Minibinder designs against a ketoreductase domain

The target is the ketoreductase domain of 6-methylsalicylic acid synthase from Aspergillus terreus.

Target sequence: STYLITGGLGALGLEVAQFLVEKGARRLILVSRRALPPRREWADILADASSSLAPALETIQALEAQGATVHTLAVDISSPDAAPQLAVAIDSLSLPPVRGVVHAAGVLDSQLVLSATSDSVERVLAPKITGALVLGTVFPPKALDFFMLFSSCGQLLGFPGQASYASGNAFLDAFATSRRHQGDNAVAVQWTSWR

Starting binder sequence: NNPPKILAAKIFNYKGFEIWAVFVQDEDGEYYALIVLVKWDDKGNLLDVYVKLFELDSFDEDYWEEEAYDKADEAIEKYEEERR

Folding the sequences together gives this model.
């Protein structure tokens, strides 16, 4: 089976990738807004200790050394138009069916935006909500063995950050519940409960 | 040790949208209604997503569904202003 992780080049996504491979996963799709450079450039990037890409490249190489095959897709999942783009990109990889999805995109980046204004709460929430809906379109009910959705930790933010995390967690819980009623193994998880 | 709680949730079709109305109490005990407007085309493709968060004075177990429609109307009005 194949497993897909949104936010796959971010810190949470990379930890999820490591966890899945430790549990026996061998084929991963990491979805991110940014494309990785060609593999021929990786040695030079890893030689630069200040590179922001180094953690992702190191993790991917470590996963491959453990026998996993890692694919990356550059798709902005927060756009409603992303669903057909993602479906086509997955099909082009010619992999076994995706049986597990982890939505981890945008978990750690929202903290600084939420301190600006109360209107920024909707702007932080909308991409997370849209991403879940996009994935629900690409992976209809009963296609997955599991669907895991992560939200940001509200304990790291002040007001109105707590309203944002409370509301985002609530939406992801409602979404997971709706998918469970349709036969999926879906769960929403707050980041702080991951270890 | 008071994680956010879902107080009630409803998914319904209204005025051309699929609407998610999610009522929540945050860790400080404050109440909110999260309204998500989802627009689909005739073929089931996702066209648009609009999110609005409303602060509430209270949560009423007997009247929250009417409140959901009221907040959906407010969200739709804002959606039309912003998408004009």
């Amino acid at each position: 089976s194949t497993y897909l992780i949104t936010g796959g080049l971010g810190a949470l996504g990379l930890e999820v990738a490591q966890f899945l491979v430790e549990k026996g996963a061998r084929r991963l799709i990491l979805v991110s807004r940014r494309a990785l450079p060609p593999r021929r450039e990786w040695a030079d990037i890893l030689a630069d200790a200040s590179s922001s890409l180094a953690p992702a490249l190191e993790t991917i190489q470590a996963l491959e050394a453990q026998g996993a095959t890692v694919h990356t897709l550059a798709v902005d999942i927060s756009s409603p138009d992303a669903a057909p783009q993602l479906a086509v990109a997955i099909d082009s990889l010619s992999l076994p069916p995706v049986r597990g999805v982890v939505h981890a995109a945008g978990v750690l980046d929202s903290q600084l935006v939420l301190s600006a204004t109360s209107d920024s709460v909707e702007r932080v929430l909308a991409p997370k909500i849209t991403g879940a809906l996009v994935l629900g379109t690409v992976f209809p009910p009963k296609a997955l063995d599991f669907f895991m959705l992560f939200s940001s930790c509200g304990q790291l933010l002040g007001f109105p950050g707590q309203a944002s995390y409370a509301s985002g967690n609530a939406f992801l819980d409602a979404f997971a519940t709706s998918r469970r009623h349709q036969g999926d193994n879906a769960v929403a998880v707050q980041w702080t409960s991951w270890r | 040790n008071n994680p956010p709680k879902i107080l009630a949730a409803k998914i319904f079709n209204y005025k051309g949208f699929e609407i998610w109305a999610v009522f929540v109490q945050d860790e400080d005990g404050e109440y909110y209604a999260l309204i998500v407007l989802v627009k689909w085309d005739d073929k089931g493709n996702l066209l648009d997503v609009y999110v609005k968060l409303f602060e509430l004075d209270s949560f009423d177990e007997d009247y929250w569904e009417e409140e959901a429609y009221d907040k959906a109307d407010e969200a739709i009005e804002k959606y039309e202003e912003e998408r004009r």

All structures and effects here are computed, with designs compared by prediction rather than measurement.

Design 1. What does Glu27Asn + Asp28His do to the starting binder? Prediction: Binding is essentially unchanged. Both acidic loop residues only graze target Gln162. Their replacements rest against it, and Asn27 also hydrogen-bonds to it and reaches target Gln155. The added contacts bring no evident benefit, and the starting binder remains the working design.

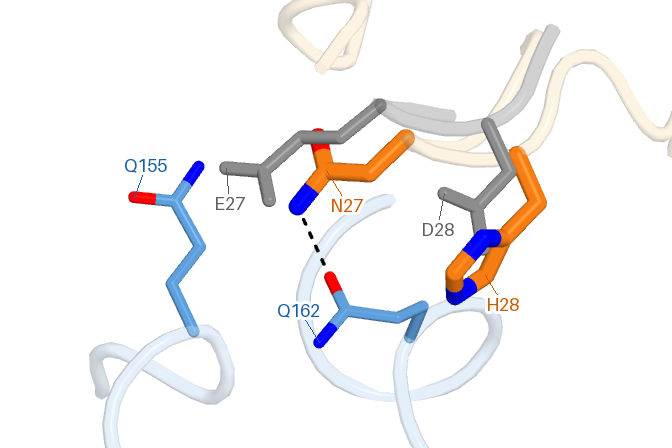
Glu27Asn + Asp28His near target Gln155 and Gln162, with old side chains gray, new ones orange and target residues blue. Here and below, any dashes link polar atoms that lie close in one sampled model; the text follows the consensus of the predictions, so the two can differ.

Design 2. How does Val24Asp + Leu34Tyr fare? Prediction: It is a poorer predicted binder and is set aside. Asp24, on strand 2, keeps target Ala170 but loses Ala166. On strand 3, Tyr34 trades target Ser167 and Phe171 for Leu125, Ala170 and Tyr165, whose backbone it hydrogen-bonds. A charge beside nonpolar alanines may be costly, as may the bulkier ring.

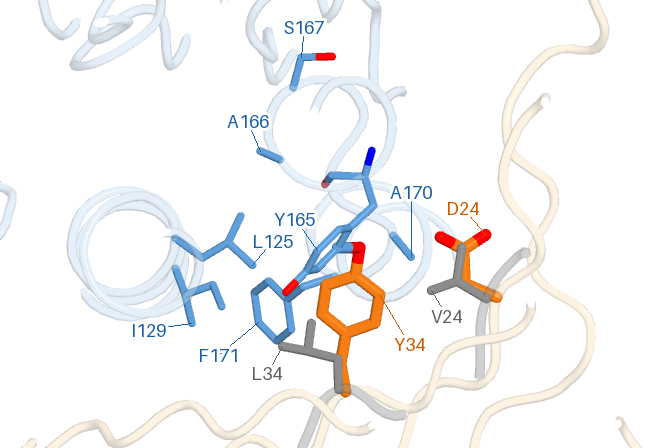
Val24Asp + Leu34Tyr among target residues including Tyr165, Ala166, Ala170 and Phe171.

Design 3. What follows from Tyr32Val + Val49Gln? Prediction: The pair is expected to impair binding severely and is dropped. In the working design, Tyr32 touches target Ala163, and Val49 lies against target Thr130 and Leu133. The edited binder cannot be placed reliably, so lost nonpolar packing is only a possible explanation.

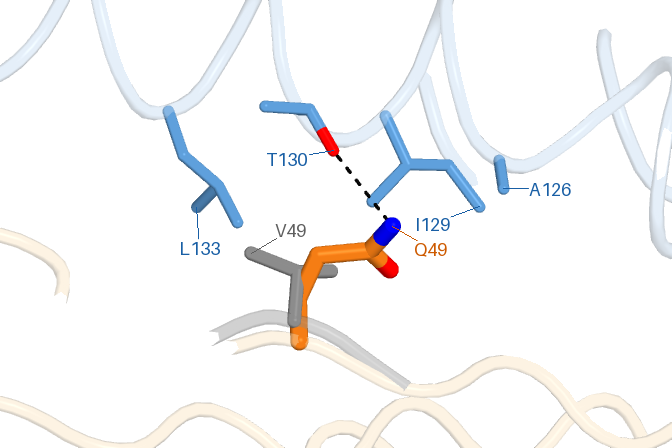
Val49Gln with target Ala126, Ile129, Thr130 and Leu133.

Design 4. Does Asn1Gly + Trp20Tyr make a difference? Prediction: Binding stays about level, and neither edit is kept. Binder position 1 has no lasting target contact either way. Trp20, on strand 2, covers target Phe171, Ala174, Phe175 and Ser178, whereas Tyr20 meets Leu133 and both phenylalanines. A smaller aromatic ring seems sufficient for this hydrophobic patch.

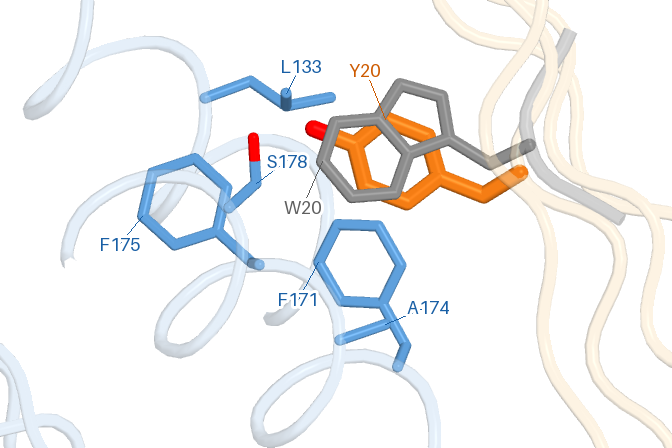
Trp20Tyr beside target Leu133, Phe171, Ala174, Phe175 and Ser178.

Design 5. What is the effect of Pro4Val + Leu34Val? Prediction: The result is a poorer predicted binder, so the working design stands. Val4 adds target Tyr165 to the proline's contact with Ala166, while the shorter Val34 keeps target Ser167 but loses Phe171. Either reduced reach from the strand or a loop freed from proline's rigidity could be responsible.

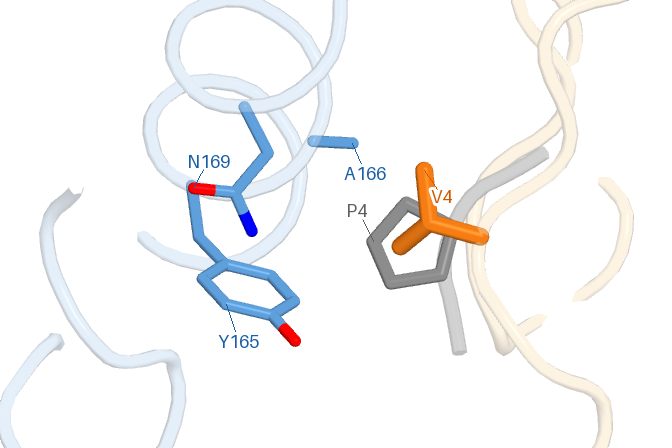
Pro4Val near target Tyr165, Ala166 and Asn169.

Design 6. How does Ile6Gln + Leu53Trp compare? Prediction: This is a far better predicted binder and becomes the working design. On strand 1, Ile6 touches target Ala170 and Asp173, whereas Gln6 rests on Ala170 and hydrogen-bonds to its backbone. On strand 4, Trp53 keeps leucine's contact with target Ala163 and its backbone hydrogen bond to Glu122. It also spreads over target Ser118, Val121, Glu122 and Phe159 and hydrogen-bonds to Ser167. Both new side chains combine packing with polar bonding, but neither can be credited alone.

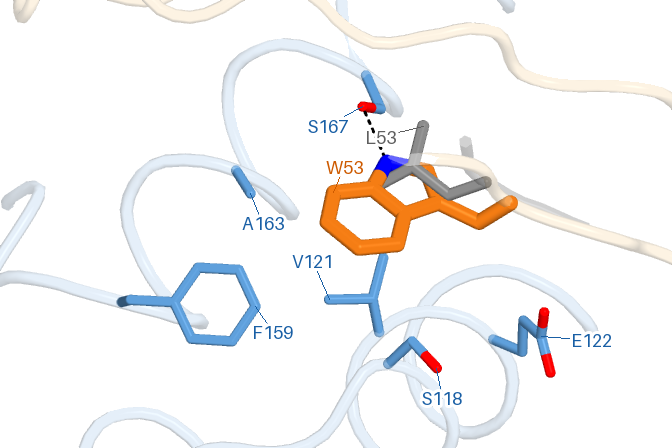
Leu53Trp among target Ser118, Val121, Glu122, Phe159, Ala163 and Ser167.

Design 7. What happens with Trp20Tyr + Trp53Leu? Prediction: Binding hardly shifts, and both tryptophans stay. Tyr20 again meets target Phe171 and Phe175. Leu53 holds target Val121 and Glu122 but gives up the ring's other contacts, including the Ser167 hydrogen bond. This suggests that the gain in design 6 does not rest on Trp53 alone.

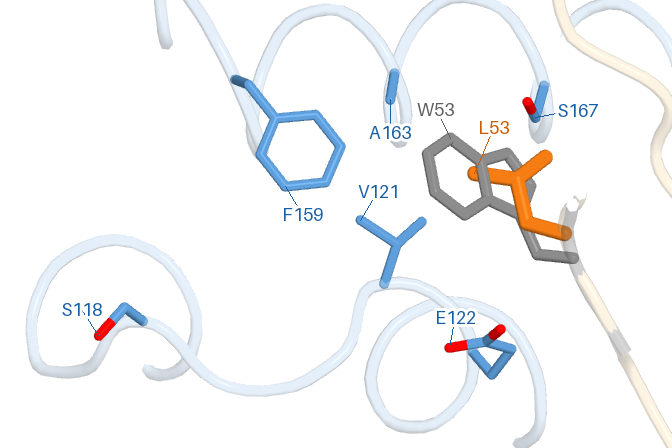
Trp53Leu with target residues including Val121, Glu122 and Ser167.

Design 8. Where does Val49Thr + Val51Ile leave the binder? Prediction: It is a comparable predicted binder and is not adopted. Thr49, similar in shape to valine, gains a hydrogen bond to target Thr130 but loses Leu133. Farther along strand 4, Ile51 keeps target Ala126 and Ile129 and adds Glu122. The gains and losses may cancel.

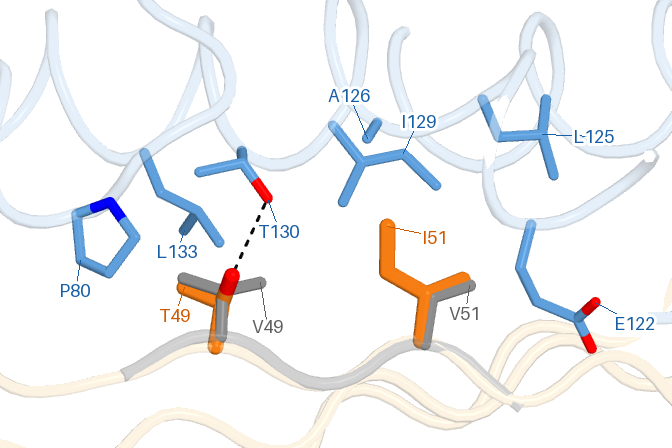
Val49Thr + Val51Ile facing target residues including Glu122, Ile129, Thr130 and Leu133.

Design 9. What comes of Asp28Asn + Trp53Phe? Prediction: Binding is much the same, so the working design is retained. Binder residue 28 still only brushes target Gln162. Phe53 loses target Phe159 and cannot hydrogen-bond to Ser167, but its ring covers most of the same surface. That hydrogen bond appears dispensable.

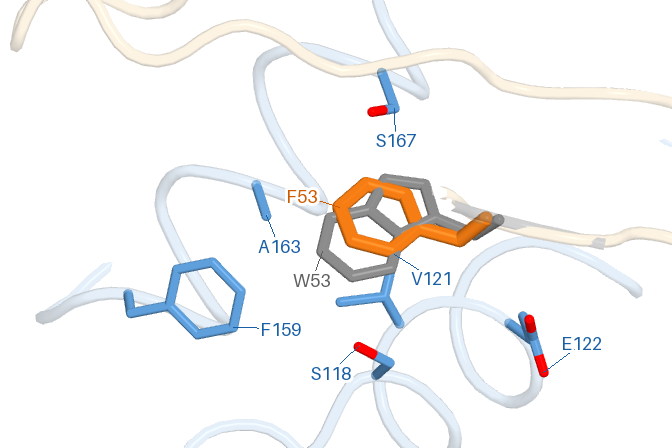
Trp53Phe beside target residues including Ser118, Phe159, Ala163 and Ser167.

Design 10. How does the binder respond to Gln6Trp + Val24Leu + Glu27Lys? Prediction: The edits are predicted to impair binding and are discarded. Trp6 extends from target Ala170 to Asp173, Ala174 and Thr177, hydrogen-bonding to Asp173 instead of the Ala170 backbone. Leu24 keeps valine's partners, while Lys27 loses glutamate's hydrogen bond to target Gln162. Binder Pro4 also leaves target Tyr165 and Ala166, hinting that added bulk shifts the fit.

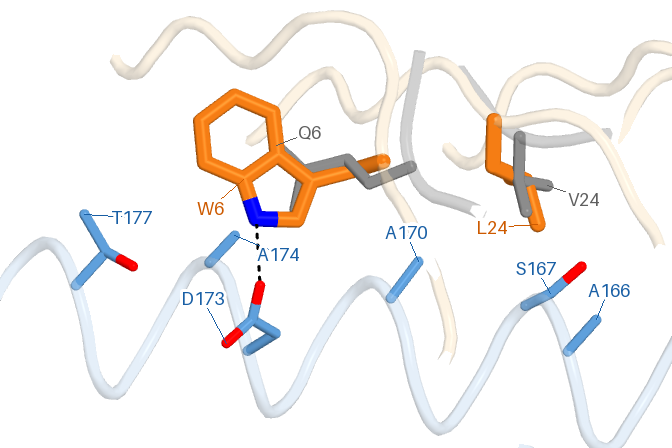
Gln6Trp + Val24Leu along target Ala166, Ser167, Ala170, Asp173, Ala174 and Thr177.

Design 11. What does Asp26Gln + Leu46Gln do? Prediction: It gives a far poorer predicted binder and is not kept. Asp26 scarcely reaches the target, but the loop residue Leu46 nestles against target Pro80, Leu133 and Val134. A polar amide probably suits that greasy patch badly, although there is no dependable model of the edited complex to show this.

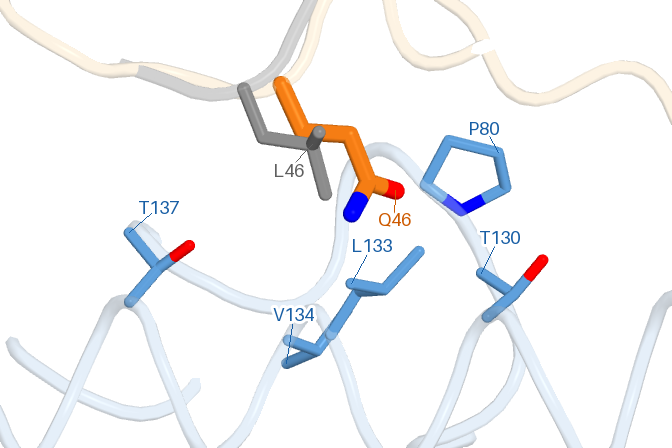
Leu46Gln with target residues including Pro80, Leu133 and Val134.

Design 12. What is expected of Val24Leu + Trp53Leu? Prediction: Binding is predicted to be impaired, and the working design stands. Leu24 touches target Ala166, Ser167 and Ala170, as valine does. Leu53 retains only the backbone hydrogen bond to target Glu122, and binder Gln6 loses hold of target Ala170. Since Leu53 is tolerated in design 7 and Leu24 also appears in design 10, crowding at position 24 is a plausible cause.

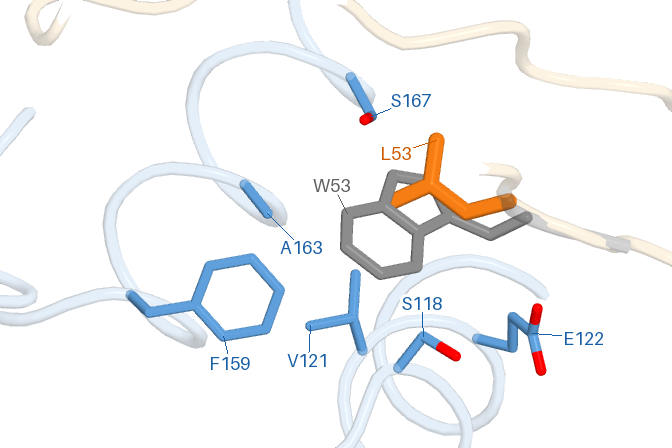
Trp53Leu near target residues including Ser118, Glu122 and Ala163.

Design 13. Does Gln6Asn + Trp53Val change matters? Prediction: Binding is roughly unaffected, and the edits are left behind. Asn6 stays on target Ala170, with its hydrogen bond now going to Asp173. Val53 keeps just target Val121 and the backbone bond to Glu122. With an amide at binder position 6, a large side chain at 53 seems unnecessary.

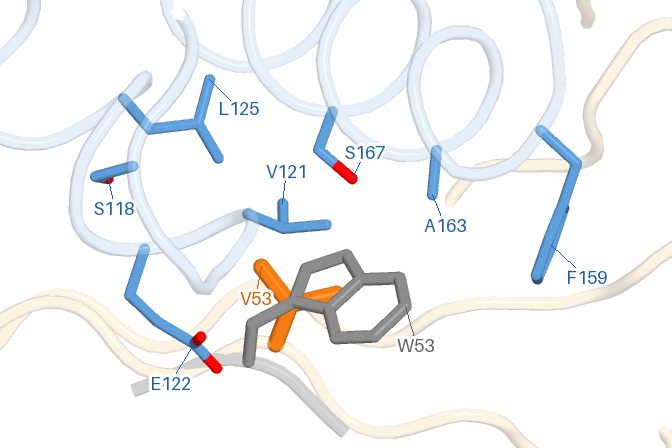
Trp53Val among target residues including Val121, Glu122 and Leu125.

Design 14. How does Trp20Leu + Val49Ile turn out? Prediction: A large impairment of binding is predicted, so both edits are dropped. Leu20 removes the aromatic ring facing target Phe171 and Phe175, and Ile49 enlarges the side chain facing target Thr130 and Leu133. Either could spoil the fit, but the binder's placement is too uncertain to reveal new contacts.

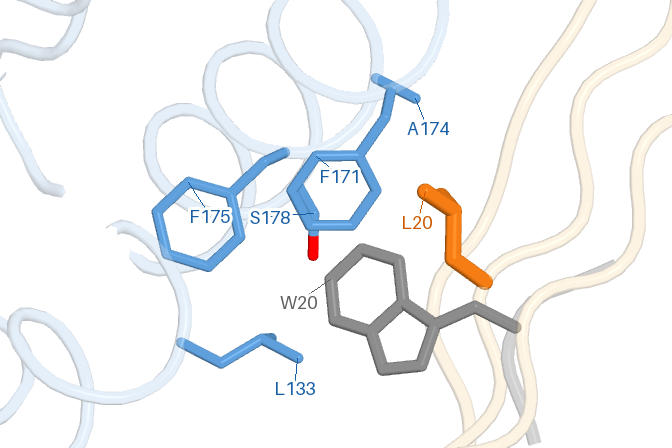
Trp20Leu with target Leu133, Phe171, Ala174, Phe175 and Ser178.

Design 15. What results from Ala9Thr + Trp40Arg? Prediction: The pair is predicted to improve binding and joins the working design. Both original residues only skim the target. Thr9, on strand 1, now reaches far enough to lie against target Ala174, while the flexible, polar Arg40 on strand 3 hydrogen-bonds to target Thr137. Either firmer contact might account for the gain.

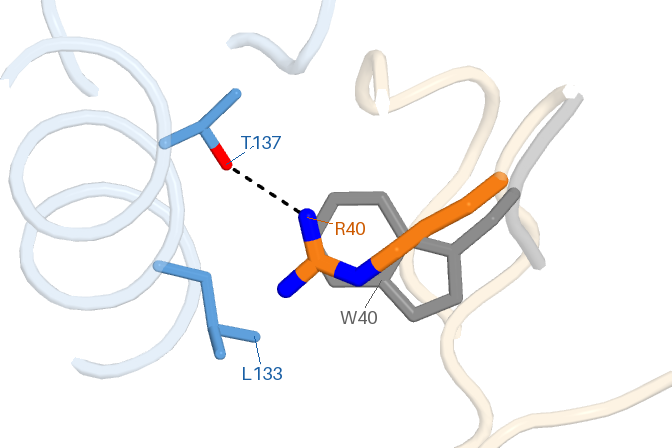
Trp40Arg beside target Leu133 and Thr137.

Design 16. What is the effect of Phe17Leu + Val22Ala + Trp64Val? Prediction: This is a slightly better predicted binder, and the edits are carried forward. Binder positions 17, on strand 2, and 64, in the helix, make no persistent target contact before or after. Ala22 largely withdraws from target Ala170, on which valine rests. The contacts do not explain the small gain.

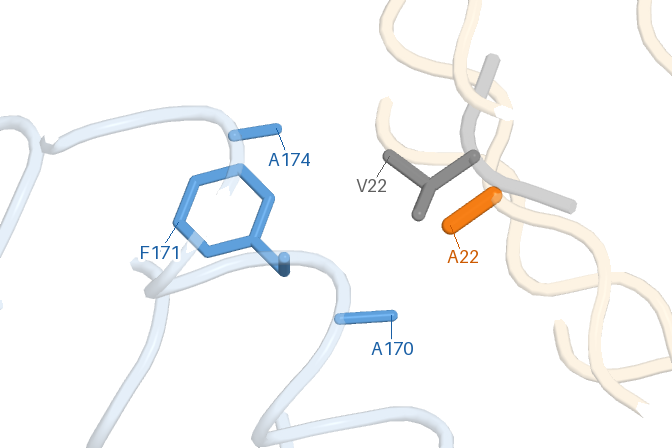
Val22Ala near target Ala170, Phe171 and Ala174.

Design 16 is the best overall and a far better predicted binder than the start, with a confidently modelled interface. It carries Ile6Gln + Ala9Thr + Phe17Leu + Val22Ala + Trp40Arg + Leu53Trp + Trp64Val.

Final binder sequence: NNPPKQLATKIFNYKGLEIWAAFVQDEDGEYYALIVLVKRDDKGNLLDVYVKWFELDSFDEDYVEEEAYDKADEAIEKYEEERR

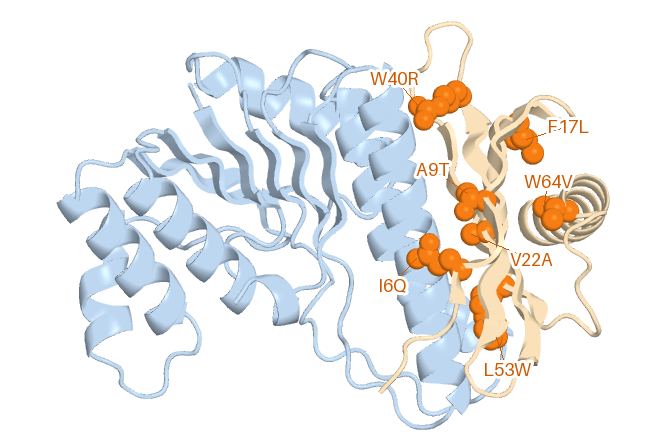
The final complex, with the target pale blue, the binder pale orange and side chains that differ from the start as orange spheres.

The predictions favor a binder sheet that lays nonpolar side chains across the target's helices. That means an aromatic residue at 20 for target Phe171 and Phe175, leucine at 46 for target Pro80, Leu133 and Val134, and compact valine at 24 for target Ala166 and Ser167. Binder Pro4, Tyr32, Leu34 and the valines at 36, 38, 49 and 51 complete this surface.

Around it, the favored designs place an amide at 6 near target Ala170 and Asp173, threonine at 9 on target Ala174, and arginine at 40 by target Thr137. Target Glu122 forms a salt bridge with binder Lys52 and a hydrogen bond with the backbone of residue 53, where tryptophan packs broadly but smaller hydrophobic residues can serve.

The predictions disfavor designs with charge or extra bulk at 24, tryptophan at 6, leucine at 20, valine at 32, tyrosine or valine at 34, glutamine at 46, or a residue larger than valine at 49. Each preference is an inference, since no edit is tested alone.